The target, a CENP-V/GFA domain-containing protein from Caulobacterales, offers a chemically mixed site. Aromatic and aliphatic side chains lie beside histidines, an arginine and loops with exposed backbone, so a binder has to cover greasy surface while still satisfying the polar groups it buries. All structures and binding effects described here are computed predictions, not laboratory measurements.

Target sequence: MSQPAEPFSATGRCLCGQVSWGVTGRLPPVGFCHCSQCRRVSGTGSNAVLSVKADRLVWLSGETALKAYALPSGWSTTFCETCGCPTPHLGPHGRWFVPAGSLDDQPDLAIAGHIFVADKPGWAVIGDEAPRFPAWPPKA

Starting binder: GFKYPENPSPKELRESLGRYLEENGAENISPIELLYMLMSNAADPQEQLELMFIAYEIEQEEDPGKKMAQYILDVADEKVKAAQ

The predicted pose of the binder on its target:
């Protein structure tokens, strides 16, 4: 098990505990995507994640127990092979999308914003005042 | 102000923003307009989300308009290369 150069600012795990990770450095804010793909992956009104720079995530256990699913578009997700829980996965710009709900301690984090709110289901309520982006930029 | 092309290709975005910046500098471009331009060039919502986080980080820095504009040009250049 490798040791980080600096202490973990957060740790997280899947439901069964087989997959676990640590995050170093300053914790990033939470961001929300309300698109239909994110709703299906999360099972609720949005997917809530942290964007962690590539060198700030350290696997503590179970990296070999991950499974991935990808769409032809390049959209992808990873999850624990045992319990199905979403796990950190790399995005197209080399940052980890870390499921916010899987953090062990759940600190109060800033919220960066919400994208695809035009796809938000009516029963889901946004309770914060962070920026909201409907989907693609409005036409001029 | 900067005029934003409707649904620009990466090449169109690179050329229009680059020309504007050479003529005017970055100081007068709204960060929200830059963010919209960046997000319009995402391949899907997952990339758009990642770009929103990057924009959030840039907003915490000194001279965020200039840094955002340069980041957009870098992303556009990468996408133009990938299309060739």
């Amino acid at each position: 098990m490798s040791q980080p150069a600096e202490p973990f600012s957060a740790t997280g795990r899947c439901l069964c505990g087989q997959v676990s990770w640590g995050v170093t450095g300053r914790l990033p804010p939470v961001g929300f995507c309300h698109c239909s793909q994110c709703r299906r992956v999360s099972g609720t009104g949005s997917n809530a994640v942290l964007s962690v720079k590539a060198d700030r995530l350290v696997w503590l256990s179970g990296e070999t127990a991950l499974k991935a699913y990808a769409l032809p578009s390049g959209w992808s997700t990873t999850f624990c092979e045992t319990c199905g829980c979403p796990t950190p996965h790399l995005g197209p710009h080399g940052r980890w999308f870390v499921p916010a709900g899987s953090l062990d301690d759940q600190p109060d984090l800033a919220i960066a914003g919400h994208i695809f709110v035009a796809d938000k289901p009516g029963w889901a309520v946004i309770g914060d005042e962070a920026p909201r982006f409907p989907a693609w930029p409005p036409k001029a | 102000g900067f005029k934003y092309p409707e649904n620009p290709s990466p090449k169109e975005l690179r050329e229009s923003l680059g020309r504007y910046l050479e003529e005017n500098g970055a100081e007068n471009i709204s960060p929200i307009e830059l963010l919209y331009m960046l997000m319009s060039n995402a391949a899907d919502p997952q990339e758009q989300l990642e770009l929103m986080f990057i924009a959030y980080e840039i907003e915490q820095e000194e001279d965020p308009g200039k840094k955002m504009a340069q980041y957009i040009l870098d992303v556009a250049d990468e996408k133009v290369k990938a299309a060739q």

The binder is an 84-residue helical miniprotein that meets the target mainly through helices 2 and 3. Each round modifies the best design so far, the template, and is judged against it.

## Round 1: P8->G and M39->F

The binder's P8 sits in a loop without lasting target contact, while M39, on helix 2, rests against the target's F133. With P8->G and M39->F, the binder is predicted to hold the target more firmly, and this becomes the template. G8 remains unengaged, but F39 reaches the target's P137 as well as F133. A flat ring plausibly suits that pair, although the two substitutions are not tested separately.

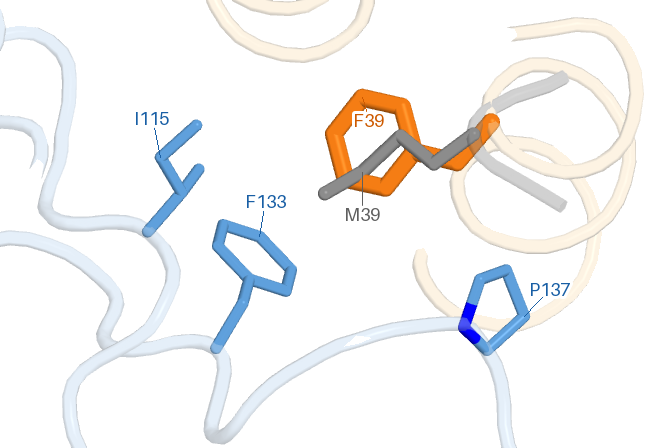
M39->F near the target's I115, F133 and P137, with the old side chain gray, the new one orange and target residues blue. In every panel, a dashed line is a polar contact in that particular model; the text counts only contacts that most of the models share.

## Round 2: E50->W

The binder's E50, on helix 3, nestles against the target's 91–95 loop and F97, hydrogen-bonding to the backbone of H93, G94 and R95. In the model, E50->W seems to diminish affinity sharply. Tryptophan touches only the target's P92 and H93, the backbone bonds vanish, and several helix 2 residues lose the target's F133. The loop apparently wants a compact hydrogen-bonding group.

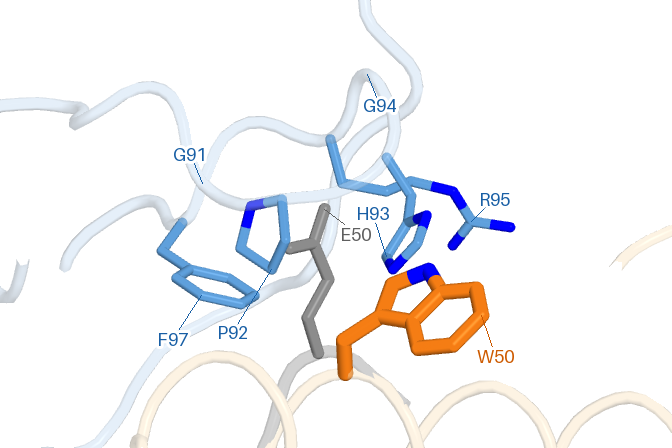
E50->W beside the target's G91 through R95 and F97.

## Round 3: Q48->M

Q48, on binder helix 3, lies against the target's I115. In this binder, Q48->M boosts predicted binding and is carried forward. Methionine spans the target's I115, F116 and W136, probably because a flexible, nonpolar chain can mold itself to this hydrophobic cluster without burying an amide.

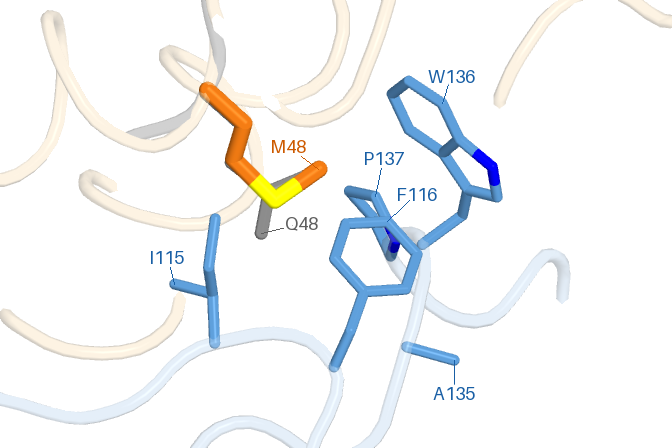
Q48->M among the target's I115, F116 and W136.

## Round 4: F39->Y

The binder's F39 covers the target's F133 and P137. The F39->Y variant is predicted to bind about as strongly, so phenylalanine stays. Tyrosine keeps both contacts, suggesting that the ring does the work and the hydroxyl is merely tolerated.

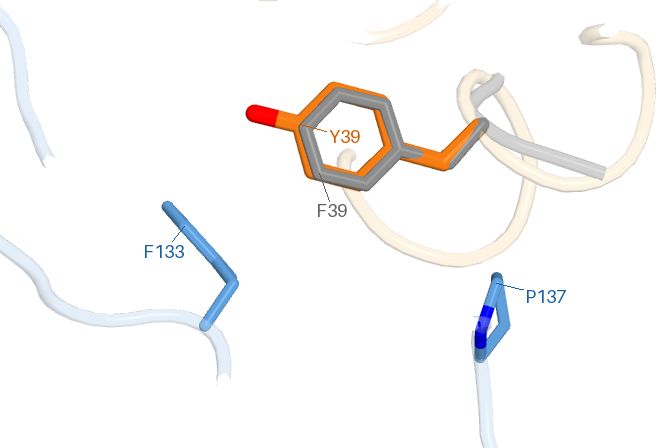
F39->Y with the target's F133 and P137.

## Round 5: Y4->M and M48->T

The binder's loop residue Y4 only grazes the target's K139, whereas M48 engages I115, F116 and W136. Together, Y4->M and M48->T reduce predicted affinity. M4 just brushes the target's A140, and T48 retains I115 and F116 but loses W136. Threonine's short reach is the likelier cause, since position 4 is peripheral either way.

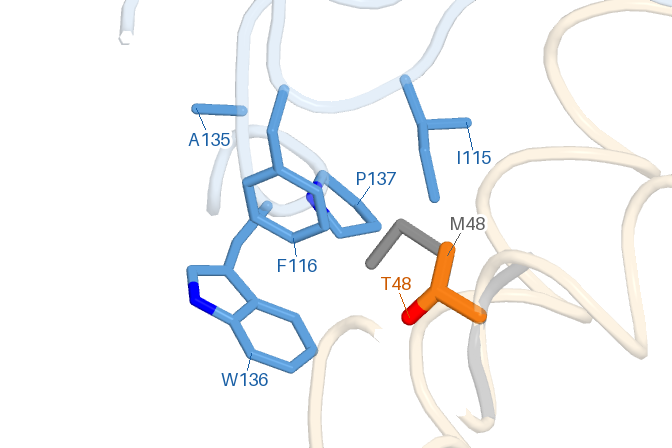
M48->T facing the target's I115, F116 and W136.

## Round 6: P45->V and L51->V

On binder helix 3, P45 fits against the target's C35, F116 and W136, and L51 leans on H93. Swapping in P45->V and L51->V is expected to leave a much weaker binder. Of those target partners, V45 keeps only F116, and V51 scarcely reaches H93. Either loss could matter, as could the cost of putting two β-branched residues in a helix.

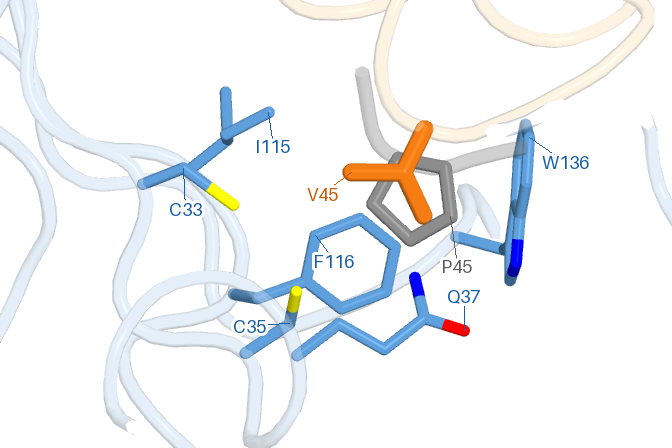
P45->V near the target's C35, F116 and W136.

## Round 7: F53->R and E57->W

Farther along helix 3, the binder's F53 lies across the target's P29–G31, V49–S51 and A112, while E57 forms a salt bridge with R95. With F53->R and E57->W, the modelled binder holds the target far less firmly. No reliable binding pose emerges, so the new contacts are unknown. Putting a charge on a largely nonpolar patch and removing the arginine's partner are both plausible causes.

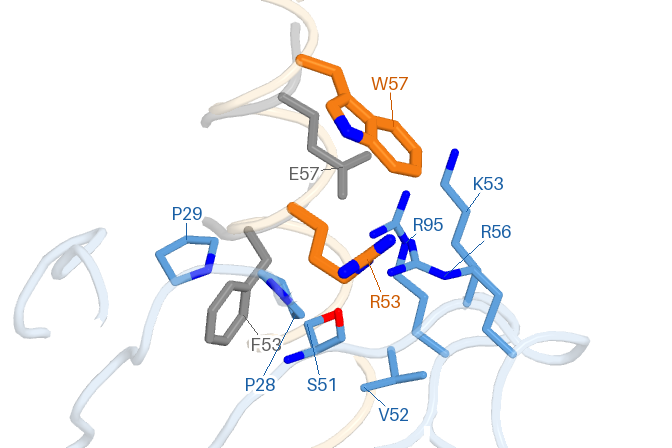
F53->R and E57->W, overlaid on the template's pose, near the target's P29, S51 and R95.

## Round 8: F39->V and E57->T

The binder's F39 bridges the target's F133 and P137, and E57 pairs with R95. Computationally, F39->V with E57->T seems to diminish affinity severely. V39 keeps only the target's P137, and T57 hardly meets R95. Aromatic packing and a salt bridge go together, so the blame cannot be divided.

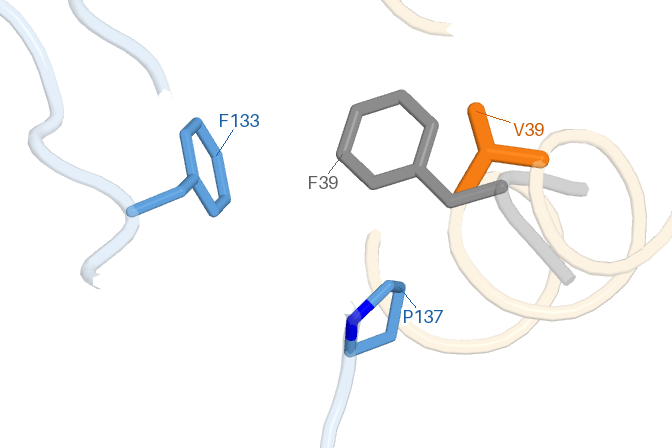
F39->V with the target's F133 and P137.

## Round 9: F53->Y

The binder's F53 covers the target's strand surface around G31 and V49. Here, F53->Y reduces predicted binding. Tyrosine hydrogen-bonds to the target's P29 backbone and touches P28 and S51, but leaves V30, G31, V49, L50 and A112. The patch seems to have no room for the hydroxyl, and the new bond evidently does not compensate for the displaced ring.

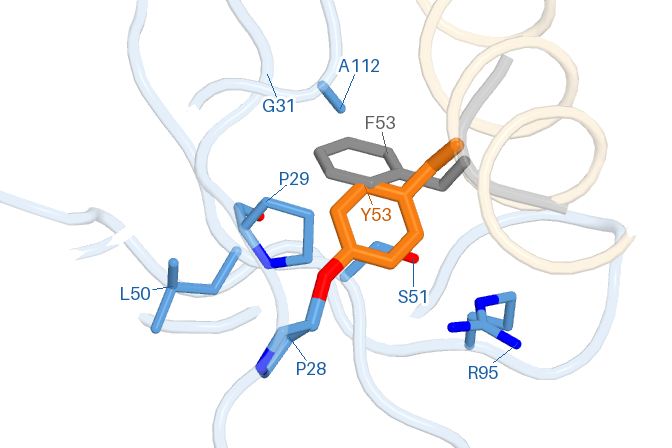
F53->Y near the target's P28, P29, G31 and S51.

## Round 10: A43->K

A43, in the binder loop before helix 3, skims the target's S73 and W136. The A43->K variant probably binds about as strongly, by prediction, and is not kept. Lysine gains a hydrogen bond to the target's S73 backbone, which at this edge may be worth little more than a bond to water.

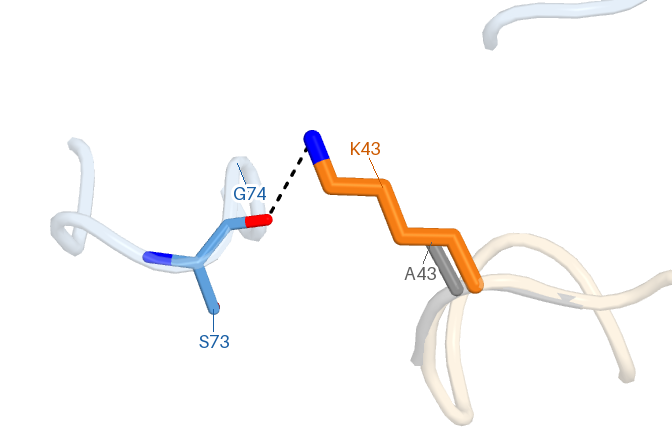
A43->K beside the target's S73 and G74.

## Round 11: I32->V

I32, on binder helix 2, touches the target's F133. The I32->V substitution is essentially neutral for predicted affinity, and the template stands. Valine gives up the contact, which is probably dispensable because the binder's L35, Y36 and F39 also surround that ring.

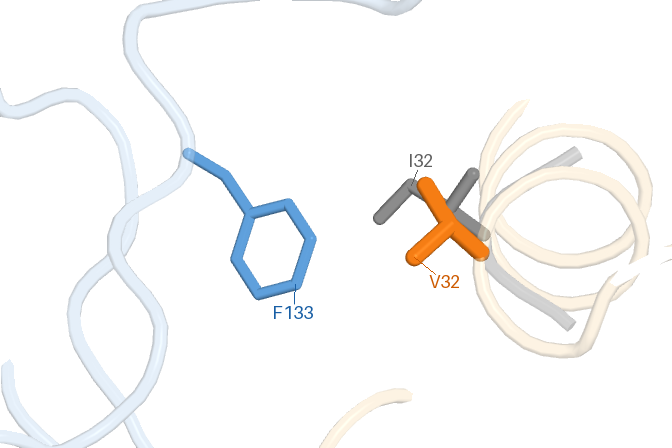
I32->V near the target's F133.

## Round 12: P45->L and I54->D

The binder's P45 sits against the target's C35, F116 and W136, while I54, on helix 3, contacts H93 and R95. Swapping in P45->L and I54->D gives a predicted weaker binder. D54 gains a salt bridge to the target's R95, but L45 makes only glancing contacts, and the binder's Q46 loses the target's W75 and S76 backbone. Proline may seat the start of the helix better, though the aspartate could also contribute to the loss.

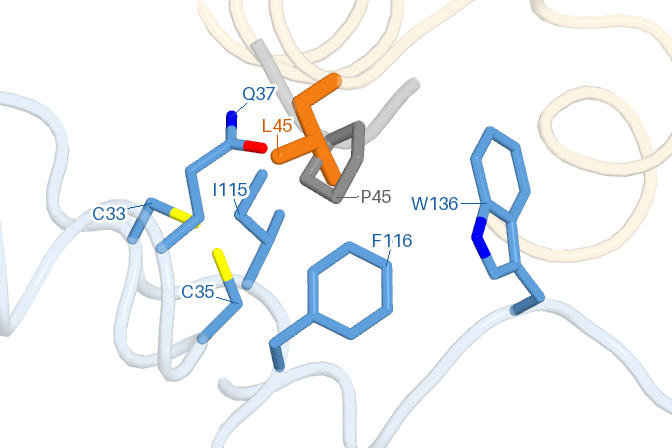
P45->L near the target's C35, Q37, F116 and W136.

## Round 13: N41->L and D44->N

N41, on binder helix 2, has no persistent target contact, and the loop residue D44 hydrogen-bonds to the target's W75 backbone. With N41->L and D44->N, the binder is predicted to hold the target more firmly, making this the new template. N44 bonds instead to the target's S73 backbone and rests on W75, while L41 stays clear of the target. A neutral amide may be easier to bury here, or leucine may steady the binder's own fold.

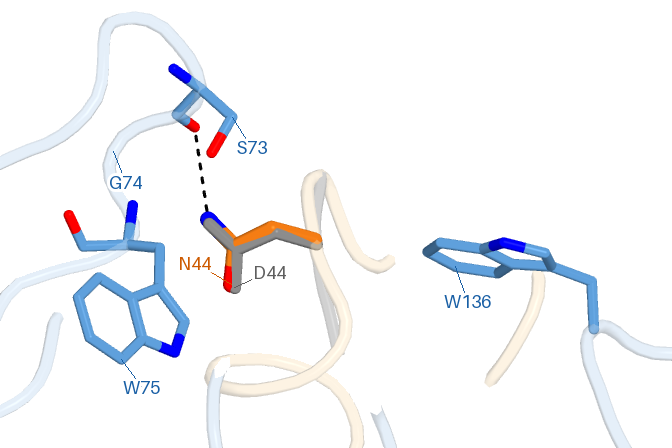
D44->N beside the target's S73, G74 and W75.

## Round 14: L35->P and L49->D

The binder's L35, on helix 2, touches the target's F133, and L49, on helix 3, sits among G31, V49, F97 and I115. L35->P with L49->D seems to diminish modelled affinity. P35 still meets the target's F133, but D49 loses G31 and V49. A carboxylate is probably costly in this greasy hollow, and proline may also distort helix 2.

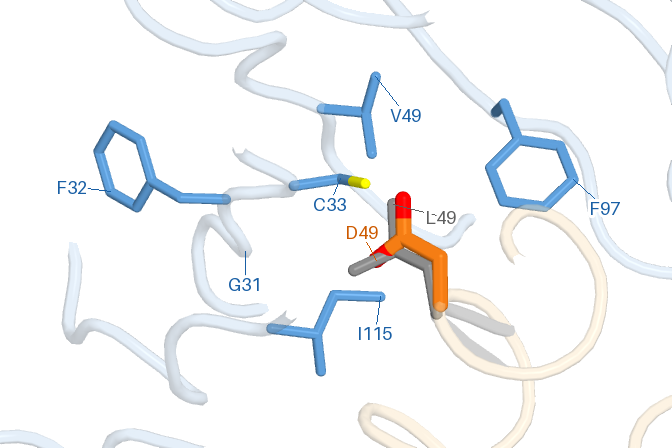
L49->D among the target's G31, V49, F97 and I115.

## Round 15: E47->Y and E57->I

E47, on binder helix 3, contacts the target's P92 and hydrogen-bonds to H93, while E57 pairs with R95. In this binder, E47->Y with E57->I greatly reduces predicted binding. Y47 keeps its bond to the target's H93 but loses P92, and I57 makes only marginal contact with R95. The missing salt bridge is the leading suspect, since rounds 7 and 8 also remove E57 and fare very poorly, though each carries a second substitution.

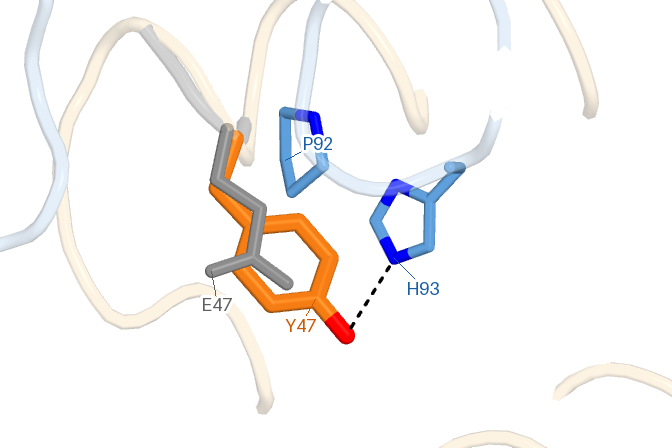
E47->Y with the target's P92 and H93.

## Round 16: M48->Q and K81->A

The binder's M48 spans the target's I115, F116 and W136, while K81, on helix 4, makes no regular contact. The variant with M48->Q and K81->A is expected to bind less strongly. A81 stays off the interface, and Q48 trades the target's F116 for a hydrogen bond to the A135 backbone. As in round 3, nonpolar coverage appears to be worth more than an amide here.

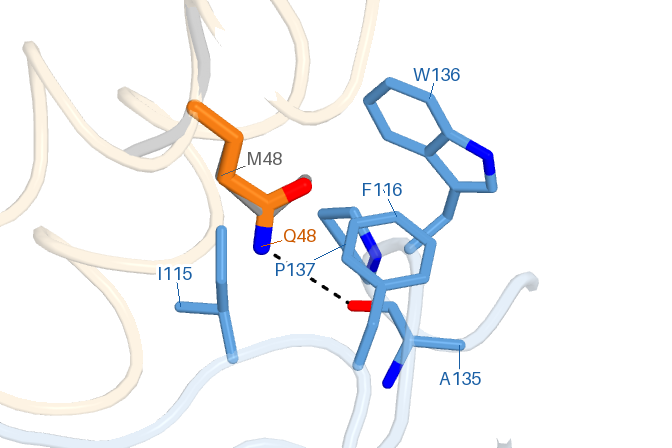
M48->Q near the target's I115, F116, A135 and W136.

## Round 17: E50->Q and Y71->F

The binder's E50 bonds to the target's H93–R95 backbone, and Y71, on helix 4, lightly brushes H93. E50->Q with Y71->F is about neutral for predicted affinity and is not adopted. F71 has no lasting contact, while Q50 hydrogen-bonds to the target's S51 and the backbone of P92 and R95. Set beside tryptophan, this suggests that size and hydrogen bonding matter more than charge at position 50.

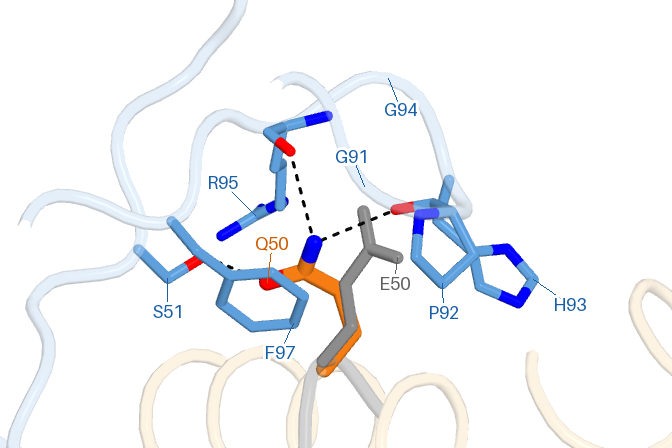
E50->Q near the target's S51, P92, H93 and R95.

## Round 18: N44->I and F53->A

The binder's N44 engages the target's S73 and W75, and F53 covers the broad patch around G31 and V49. Swapping in N44->I and F53->A should leave a roughly equal binder in the model, so the template remains. I44 lies along the target's S73–W75, A53 retains just a trace of contact with S51, and the binder's L49 picks up the target's F32 and C33. These gains may offset the missing ring, but the contacts do not fully explain why so much packing can be spared.

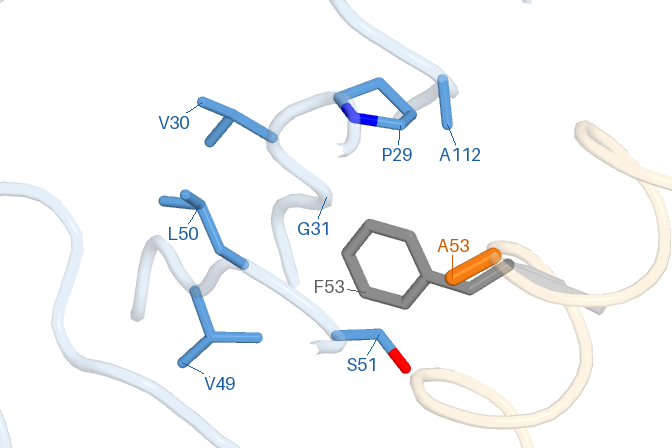
F53->A over the target's P29–G31, V49–S51 and A112.

## Round 19: E57->D

The binder's E57 forms its salt bridge with the target's R95. With E57->D, the binder is predicted to hold the target about as firmly, and glutamate is retained. The shorter aspartate preserves the bridge, suggesting that charge counts for more than length.

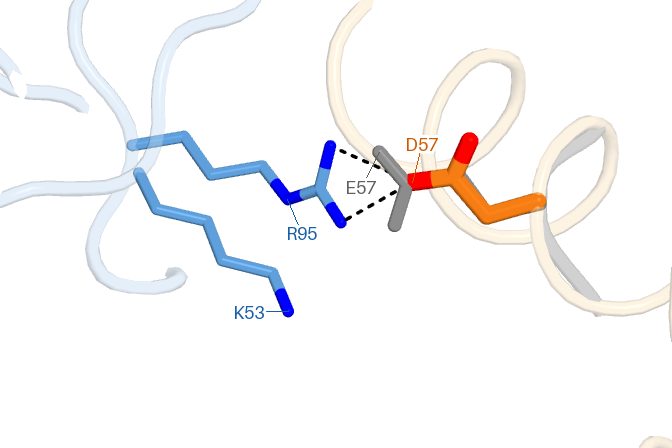
E57->D near the target's K53 and R95.

## What the target wants

The best design is the round 13 template, carrying P8->G, M39->F, N41->L, D44->N and Q48->M. It is predicted to bind far better than the starting design, with a confidently modelled interface.

Final binder: GFKYPENGSPKELRESLGRYLEENGAENISPIELLYMLFSLAANPQEMLELMFIAYEIEQEEDPGKKMAQYILDVADEKVKAAQ

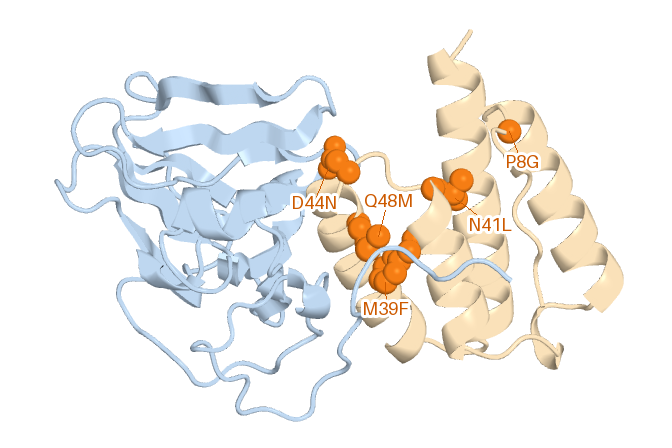
The final complex, with the target pale blue, the binder pale orange and side chains that differ from the start as orange spheres.

The predictions favor a binder whose helix 3 combines nonpolar packing with well-placed polar groups. Methionine at 48, against the target's I115, F116 and W136, is the one improvement isolated on its own. Paired substitutions also point to proline at 45, leucine at 49 and an aromatic ring at 39 on helix 2, over the target's F133 and P137. On the polar side, the models prefer glutamate or glutamine at binder position 50 for the target's loop backbone, and either acid at 57 for its R95. The binder's Q46 and E47 add hydrogen bonds to the target's H89 and H93, although neither is tested alone.

The same predictions argue against a bulky ring at binder position 50, polar residues at 48 or 49, and loss of the acid at 57. Position 53 accepts phenylalanine, or alanine alongside I44, but disfavors tyrosine. New hydrogen bonds or salt bridges at 43, 48, 53 and 54 bring no predicted gain in these variants, so they are a poor reason to give up snug packing.